# Fitting a nanobody to an ANTAR domain-containing protein

How does a binder grip a greasy patch that is ringed with charges? That was the problem posed by our target, an ANTAR domain-containing protein from Actinomycetota. Its mostly helical site set valine, methionine and alanine among arginines, acidic side chains and exposed backbone, and any polar group covered by a binder would need a partner to replace the water it lost.

The target sequence: MANPGRLQRQALTAVERSIEALGRGDPVSARMAIATALDRDQTGIYVGMADAVDLAAGMLEREEPVSDEAWSHLADAVGPGPLQALVEAVRH

The starting nanobody: EVQLVESGGGLVQPGGSLRLSCAASGSTNSDDPMAWYRQAPGKGRELVAGIADDGIIYYADSVKGRFTISRDNAKNTLYLQMNSLRPEDTAVYYCAFNEISPETGRGRLYWGQGTLVTVSS

The two are predicted to dock like this:
Amino acid sequence: MANPGRLQRQALTAVERSIEALGRGDPVSARMAIATALDRDQTGIYVGMADAVDLAAGMLEREEPVSDEAWSHLADAVGPGPLQALVEAVRH
Amino acid sequence: EVQLVESGGGLVQPGGSLRLSCAASGSTNSDDPMAWYRQAPGKGRELVAGIADDGIIYYADSVKGRFTISRDNAKNTLYLQMNSLRPEDTAVYYCAFNEISPETGRGRLYWGQGTLVTVSS
């Protein structure tokens, strides 16, 4: 039986992978990673990211760059802290 | 440059099976993500199944247990085995390849032309 704390750490890692994938223009990995994050998320704290990742990945799938508005949506969805810093790092 | 050639679509009855193939040519890295998307009439394109850059396989909930994605790196070919097909699986299926530049780290997404799958009595 998987430890709930281990699953929640795996969810965080998957969130980080999704953000990094968006930053490099990889919507395939980004969508897979957020799905993994939601599957592992024991507390529900990443549920709000699904829409933000869907918006950004959709732009990449249409061969458009992720817009400033989409990046800001993702930054707001993750909230203040290390994940928001990661969003800002990959958007540049 | 990468080119993708899809095949295997057709008309099948509900409950039937099809196997889609996507042959990738050009300069490809076996670690680059590949996936099958589909687009039903009047709907957006959706991810159906994929193999991520770390090798993890993904399936949309609507196809889990019925579809199997696989990749033959020697042939540079992505497959989708579709079993227990339903009318709602009717769509144009697209192969996608996300080339990650080792020089810039940036991705470029390539699409095939699509192959039509129609599931109808």

The structures and binding effects here, however plausible, were all computed and never measured. Numbering runs sequentially along each chain, without an antibody scheme.

At the start, the binder's Pro33, Ala35 and Tyr37 gathered around the target's Val28, while its Tyr58 lay against the target's Met32 and Ala35. CDR2 offered salt bridges, and CDR3 followed the target's stretch from Gly23 to Asp26. In each round a script edited the working design, meaning the best binder so far.

## Asp53Ser

The binder's Asp53, in CDR2, formed a salt bridge with the target's Arg24 but also sat near its Asp26. With Asp53Ser, predicted binding persisted unchanged, and the edit was not kept. Serine found no lasting partner, while the binder's Ala52 settled against the target's Met32. Losing an attraction and a repulsion together may have evened out.

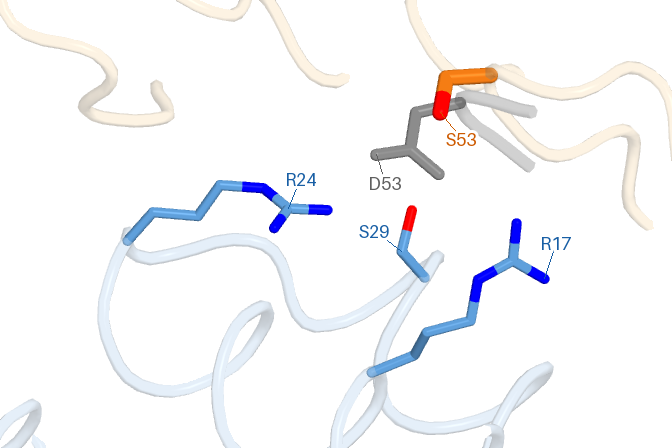
Asp53Ser, with the old side chain in gray, the new one in orange and the target's Arg17, Arg24 and Ser29 in blue. Each close-up shows one of several predicted models, with close polar atoms joined by dashes; the text goes by what most predictions agree on, which may be fewer bonds.

## Arg106Lys

In CDR3, Arg106 hydrogen-bonded to the backbone of the target's Gly23 and leaned on its Arg24. We modelled Arg106Lys, and it appeared to leave binding unaffected, so arginine stayed. Lysine kept both interactions, probably because it too is a long chain ending in a donor. The binder's Asp53 also gained a backbone hydrogen bond with the target's Ser29.

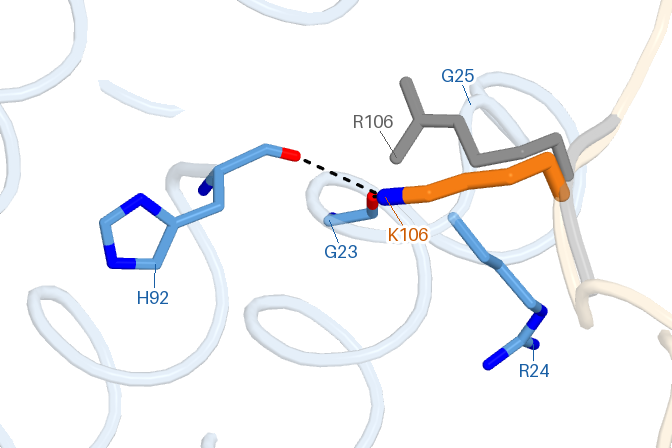
Arg106Lys beside the target's Gly23, Arg24, Gly25 and His92.

## Asp31Ser and Ile56Asp

Asp31, in CDR1, had no regular partner, and Ile56, in CDR2, only grazed the target's Met32. With Asp31Ser and Ile56Asp, the predicted hold became tighter, and this became the working design. Both positions remained about as detached as before, although the binder's Ala52 now rested on that methionine. The contacts explained little, and neither edit could be credited alone.

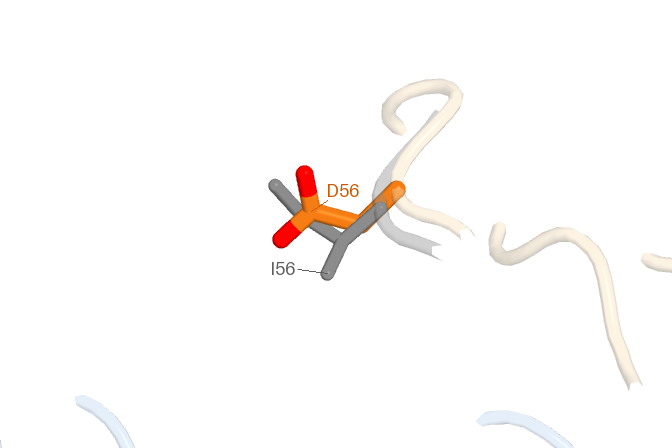
Ile56Asp, with no target residue close enough to draw.

## Pro33Met, Asp56Met and Tyr58Trp

Pro33, in CDR1, pressed on the target's Val28. In CDR2, Asp56 brushed the target's Met32, and Tyr58 covered its Met32 and Ala35. The variant with Pro33Met, Asp56Met and Tyr58Trp was expected to bind far more weakly than the working design, and was dropped. It could not be placed reliably on the target. Three larger side chains may have crowded the patch.

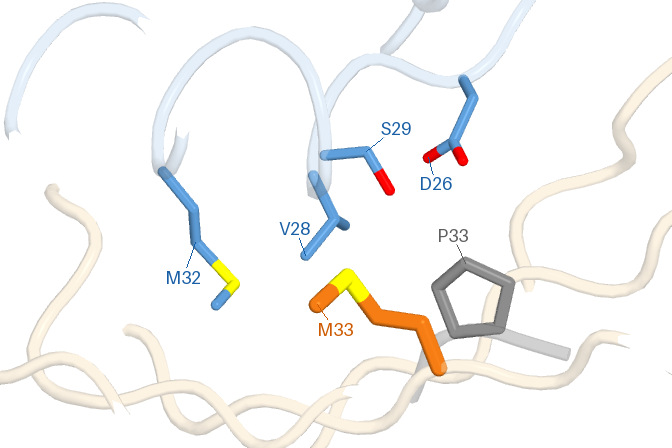
Pro33Met with the target's Asp26, Val28, Ser29 and Met32.

## Pro33Asn, Gly50Leu and Asp53Phe

Next came Pro33Asn at the contact with the target's Val28, Gly50Leu in CDR2 at the edge of its Met32, and Asp53Phe at the bridge to its Arg24. The predicted affinity trailed the working design's by a wide margin, and we kept none of them. No trustworthy complex emerged. Since the bridge had already proved dispensable, added bulk or the loss of proline seemed likelier causes.

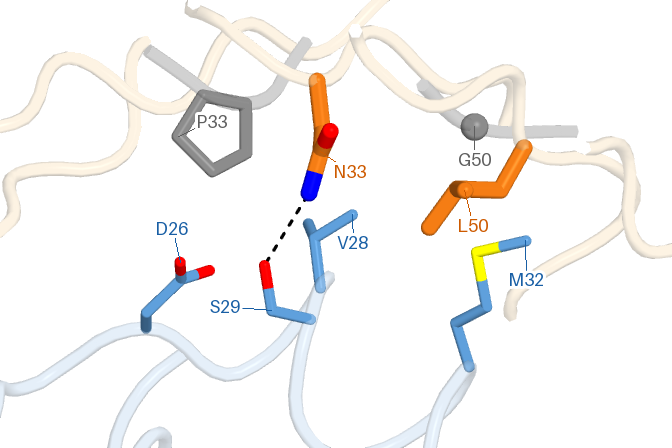
Pro33Asn and Gly50Leu with the target's Asp26, Val28, Ser29 and Met32.

## Gly50Arg, Asn98Pro and Arg106Gly

Gly50 skimmed the target's Met32, and Arg106 now only brushed its Arg24 and His92. Asn98, in CDR3, lay against the target's Asp26, hydrogen-bonding to it and to the Gly25 backbone. With Gly50Arg, Asn98Pro and Arg106Gly, predicted binding deteriorated sharply, and the set was discarded. The binding mode became uncertain. Proline cannot donate hydrogen bonds and arginine needs far more room than glycine, but the causes could not be separated.

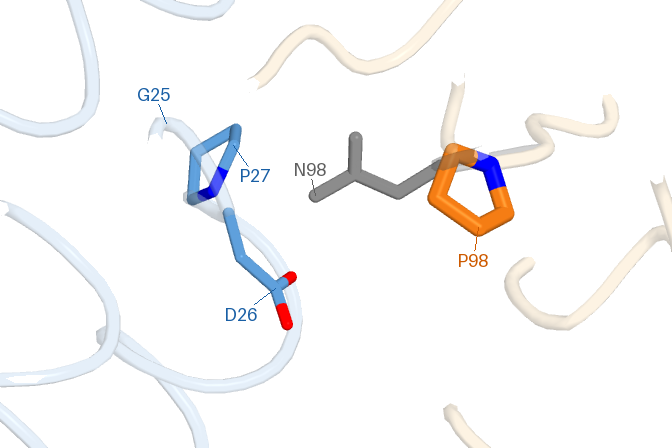
Asn98Pro, laid onto the earlier design's pose, with the target's Gly25, Asp26 and Pro27.

## Asn98Thr

Here Asn98, the partner of the target's Gly25 and Asp26, was edited alone. In the model, Asn98Thr appeared to enhance binding, and it joined the working design. Threonine gave up the bond to Gly25 but still nestled against Asp26 and hydrogen-bonded to it. The binder's Asp53 also no longer sat close to that like charge. A compact, branched donor may simply have fitted better.

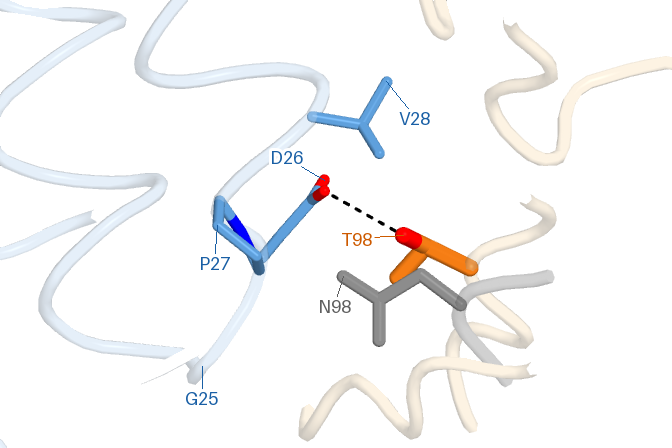
Asn98Thr with the target's Gly25, Asp26, Pro27 and Val28.

## Tyr58Val

Tyr58 spread its ring over the target's Met32 and Ala35. With Tyr58Val, the computed hold grew looser, so tyrosine stayed. The binder moved, leaving valine just within reach of the target's Gln42. The binder's Tyr37 lost its packing against the target's Val28, and its Arg106 lost the bond to the target's Gly23. Valine was probably too short to cover the patch and keep the binder seated.

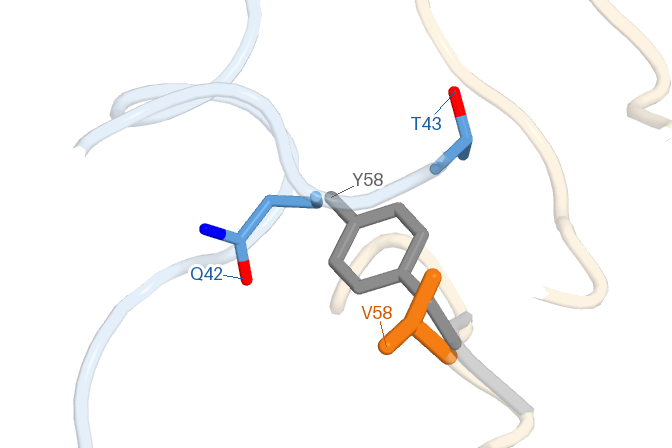
Tyr58Val, with the old binder laid onto the new pose, near the target's Gln42 and Thr43.

## Arg108Lys

Arg108, in CDR3, made no persistent contact with the target. The Arg108Lys variant was expected to bind on par with the working design and was not adopted. Lysine was equally unengaged, as might be expected when one positive side chain replaces another outside the interface.

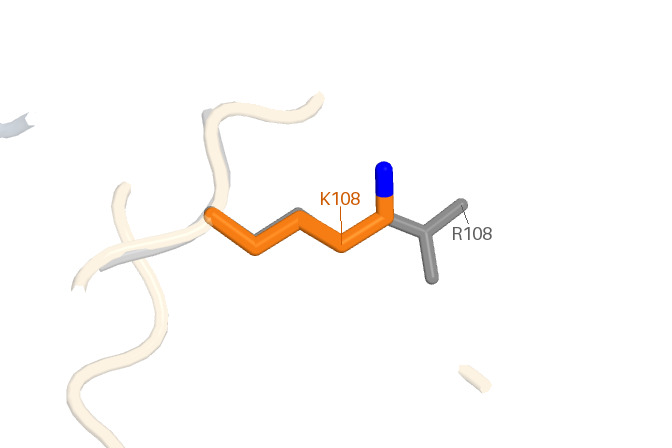
Arg108Lys, with no target residue near enough to show.

## Ala35Lys and Tyr58Phe

The binder's Ala35, in CDR1, lightly met the target's Val28, while Tyr58 covered the target's Met32 and Ala35. The predicted affinity with Ala35Lys and Tyr58Phe fell far short of the working design's, and both were dropped. No dependable arrangement was found. Phenylalanine preserves the ring, so a long, charged lysine beside valine was the likelier culprit, though a role for the lost hydroxyl remained possible.

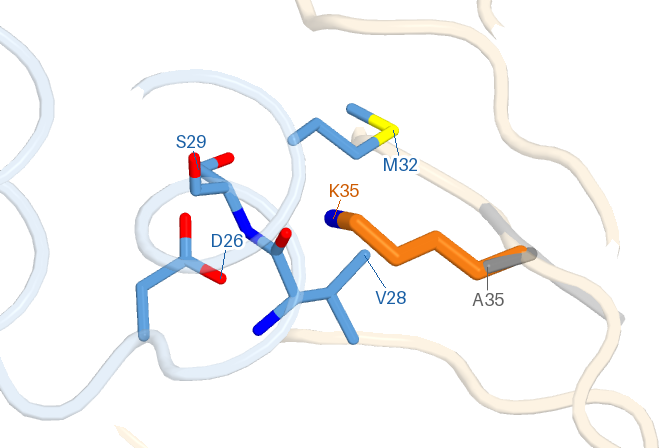
Ala35Lys, laid onto the earlier design's pose, with the target's Asp26, Val28, Ser29 and Met32.

## Ala96Met and Ile100Asp

In CDR3, Ala96 grazed the target's Val28, and Ile100 skirted its Arg24 and Asp26. With Ala96Met and Ile100Asp, predicted binding deteriorated greatly, and the working design stood. The model gave no credible placement. Methionine may have crowded the valine, or the new carboxylate may have been repelled by Asp26.

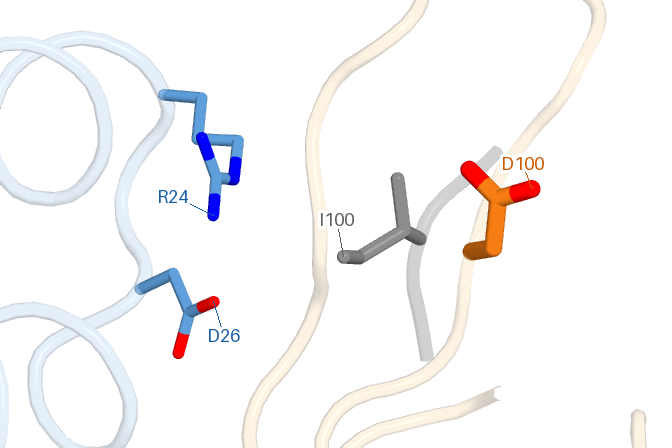
Ile100Asp, laid onto the earlier design's pose, with the target's Arg24 and Asp26.

## Glu99Lys

Glu99, in CDR3, had no regular partner on the target. Modelling Glu99Lys appeared to leave binding unaffected, so glutamate remained. Lysine found no partner either, which suggested that charge mattered little at this position.

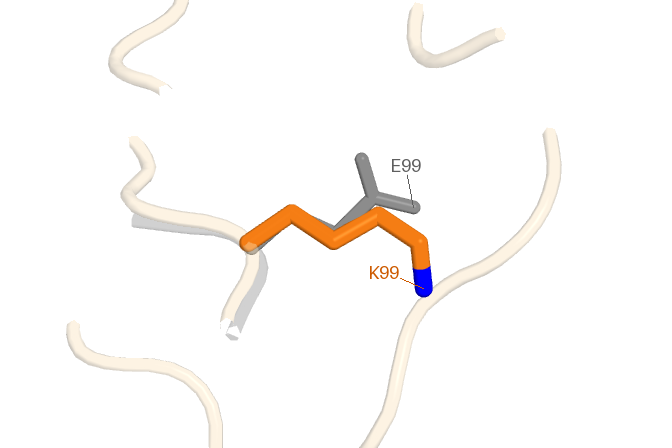
Glu99Lys, with no target residue close enough to draw.

## Asp53Thr

Asp53 still bridged to the target's Arg24. With Asp53Thr, the predicted hold was neither tighter nor looser, and the edit was left behind. Threonine made no lasting contact, and the binder's Arg106 lost its bond to the target's Gly23. As with serine, the bridge seemed worth little, perhaps because water competes well for such charges.

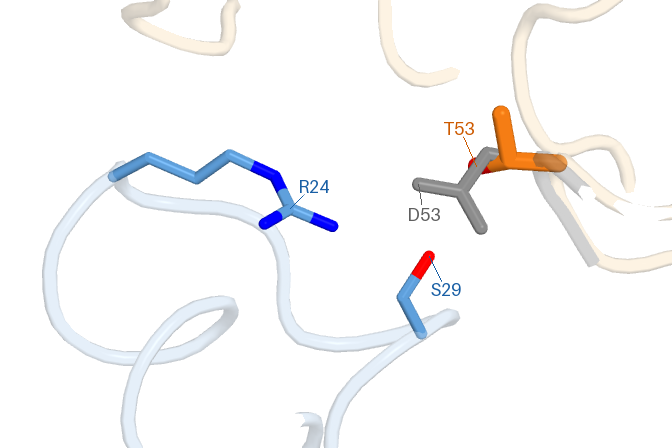
Asp53Thr with the target's Arg24 and Ser29.

## Ala52Thr, Tyr58Lys and Gly105Ile

Ala52 and Tyr58, in CDR2, both rested on the target's Met32, the tyrosine also on its Ala35. Gly105, in CDR3, brushed its Arg24. The variant with Ala52Thr, Tyr58Lys and Gly105Ile was expected to bind more weakly and was set aside. The binder repositioned, with Thr52 and Lys58 just reaching the target's Gln42 and Ile105 left free. The resemblance to Tyr58Val pointed to the missing ring, without proving it.

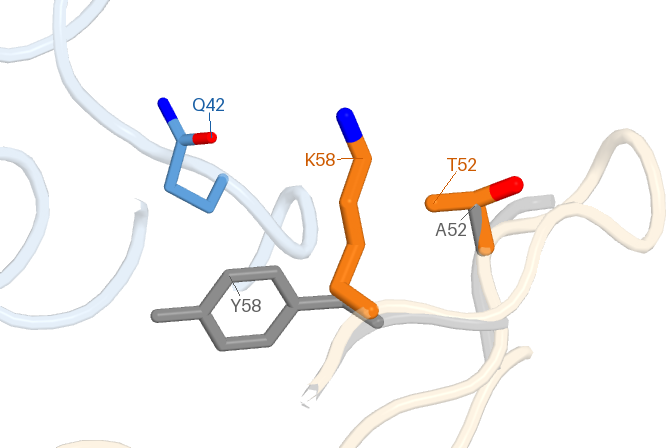
Tyr58Lys and Ala52Thr, with the old binder laid onto the new pose, near the target's Gln42.

## Ala35Gly and Gly105Asn

The binder's Ala35 and Gly105 made glancing contact with the target's Val28 and Arg24, respectively. The computed affinity with Ala35Gly and Gly105Asn roughly equalled the working design's, and neither was kept. Both light contacts survived, and the binder's Leu109 gained packing against the target's Pro27. Position 35 apparently tolerated shrinking, at least in this pairing.

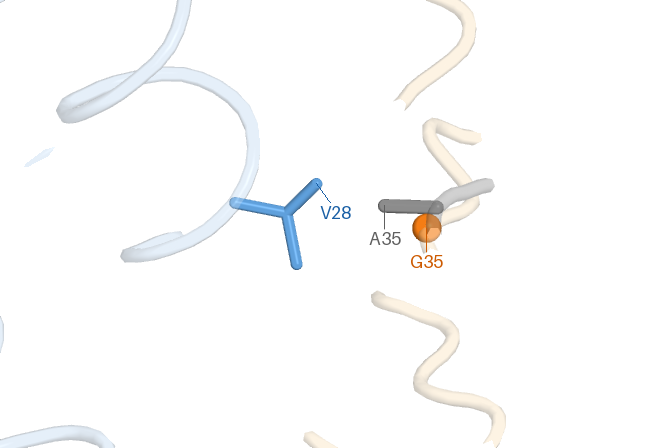
Ala35Gly beside the target's Val28.

## Gly107Gln

Gly107, in CDR3, hydrogen-bonded to the target's Arg24, backbone to backbone. With Gly107Gln, predicted binding deteriorated severely, so glycine stayed. This one edit left the binder without a convincing position. Glycine probably allowed a close approach, or a backbone conformation, that glutamine could not.

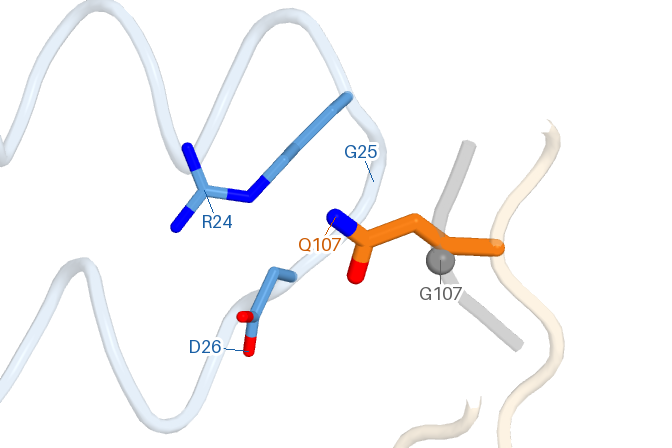
Gly107Gln with the target's Arg24, Gly25 and Asp26.

## Thr28Ile, Ala52Val and Asp53Ser

Thr28, in CDR1, had no stable contact, Ala52 lay against the target's Met32, and Asp53 paired with its Arg24. We modelled Thr28Ile, Ala52Val and Asp53Ser together, and they appeared to enhance binding, so all were carried forward. Val52 kept the methionine contact, Ile28 and Ser53 had no steady partners, and the binder's Asp54 lost its bridge to the target's Arg17. Valine may have covered the methionine more fully, but no variant isolated its effect.

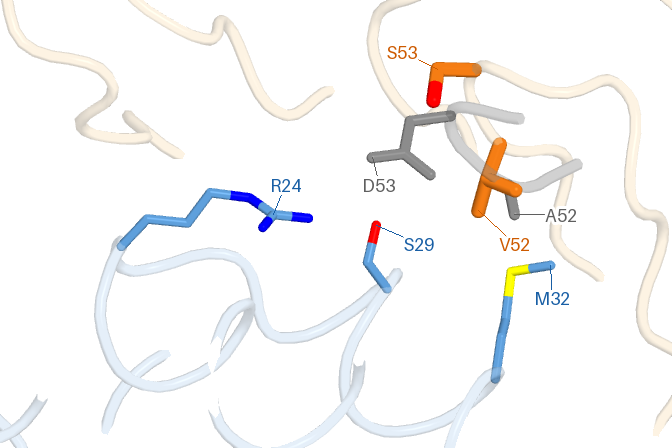
Ala52Val and Asp53Ser with the target's Arg24, Ser29 and Met32.

## What this target wants

That round gave the best design overall, carrying Thr28Ile, Asp31Ser, Ala52Val, Asp53Ser, Ile56Asp and Asn98Thr. It was predicted to bind far better than the starting nanobody, through a confidently modelled interface.

The final sequence: EVQLVESGGGLVQPGGSLRLSCAASGSINSSDPMAWYRQAPGKGRELVAGIVSDGDIYYADSVKGRFTISRDNAKNTLYLQMNSLRPEDTAVYYCAFTEISPETGRGRLYWGQGTLVTVSS

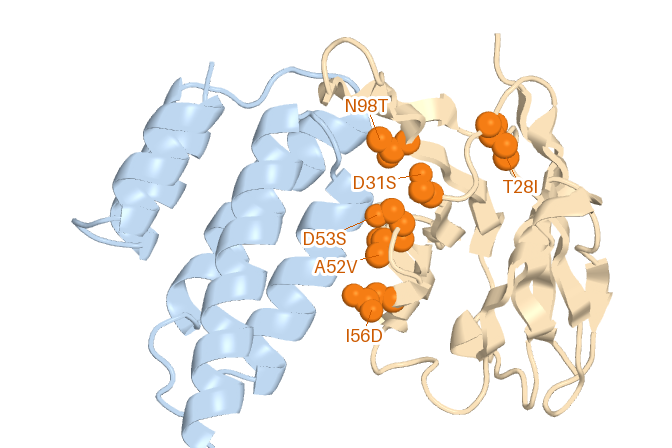
The final complex, with the target in pale blue, the binder in pale orange and side chains that differ from the start as orange spheres.

The predictions favored a snug nonpolar center. The binder's Pro33, a small residue at 35 and Tyr37 surrounded the target's Val28, while Val52 and the ring of Tyr58 covered its Met32. Along the polar edge, they favored a compact donor, threonine, at 98 and kept nonpolar Ile100, both against the target's Asp26. They also favored glycine at 107 for the backbone bond to the target's Arg24, with arginine or lysine at 106 reaching its Gly23.

The binder's Tyr37, Leu109 and Trp111 met the target's Glu61, and its Leu47 met the target's Arg31, but these positions were never varied. The CDR2 salt bridges appeared dispensable, and the swaps at 99 and 108 made little difference.

The clearest things to avoid, by these predictions, were losing the ring at 58 and adding a side chain at 107. Combined edits gave more tentative warnings against replacing Pro33, adding bulk at 35, 50 or 96, putting proline at 98, and placing an acid at 100 beside the target's Asp26.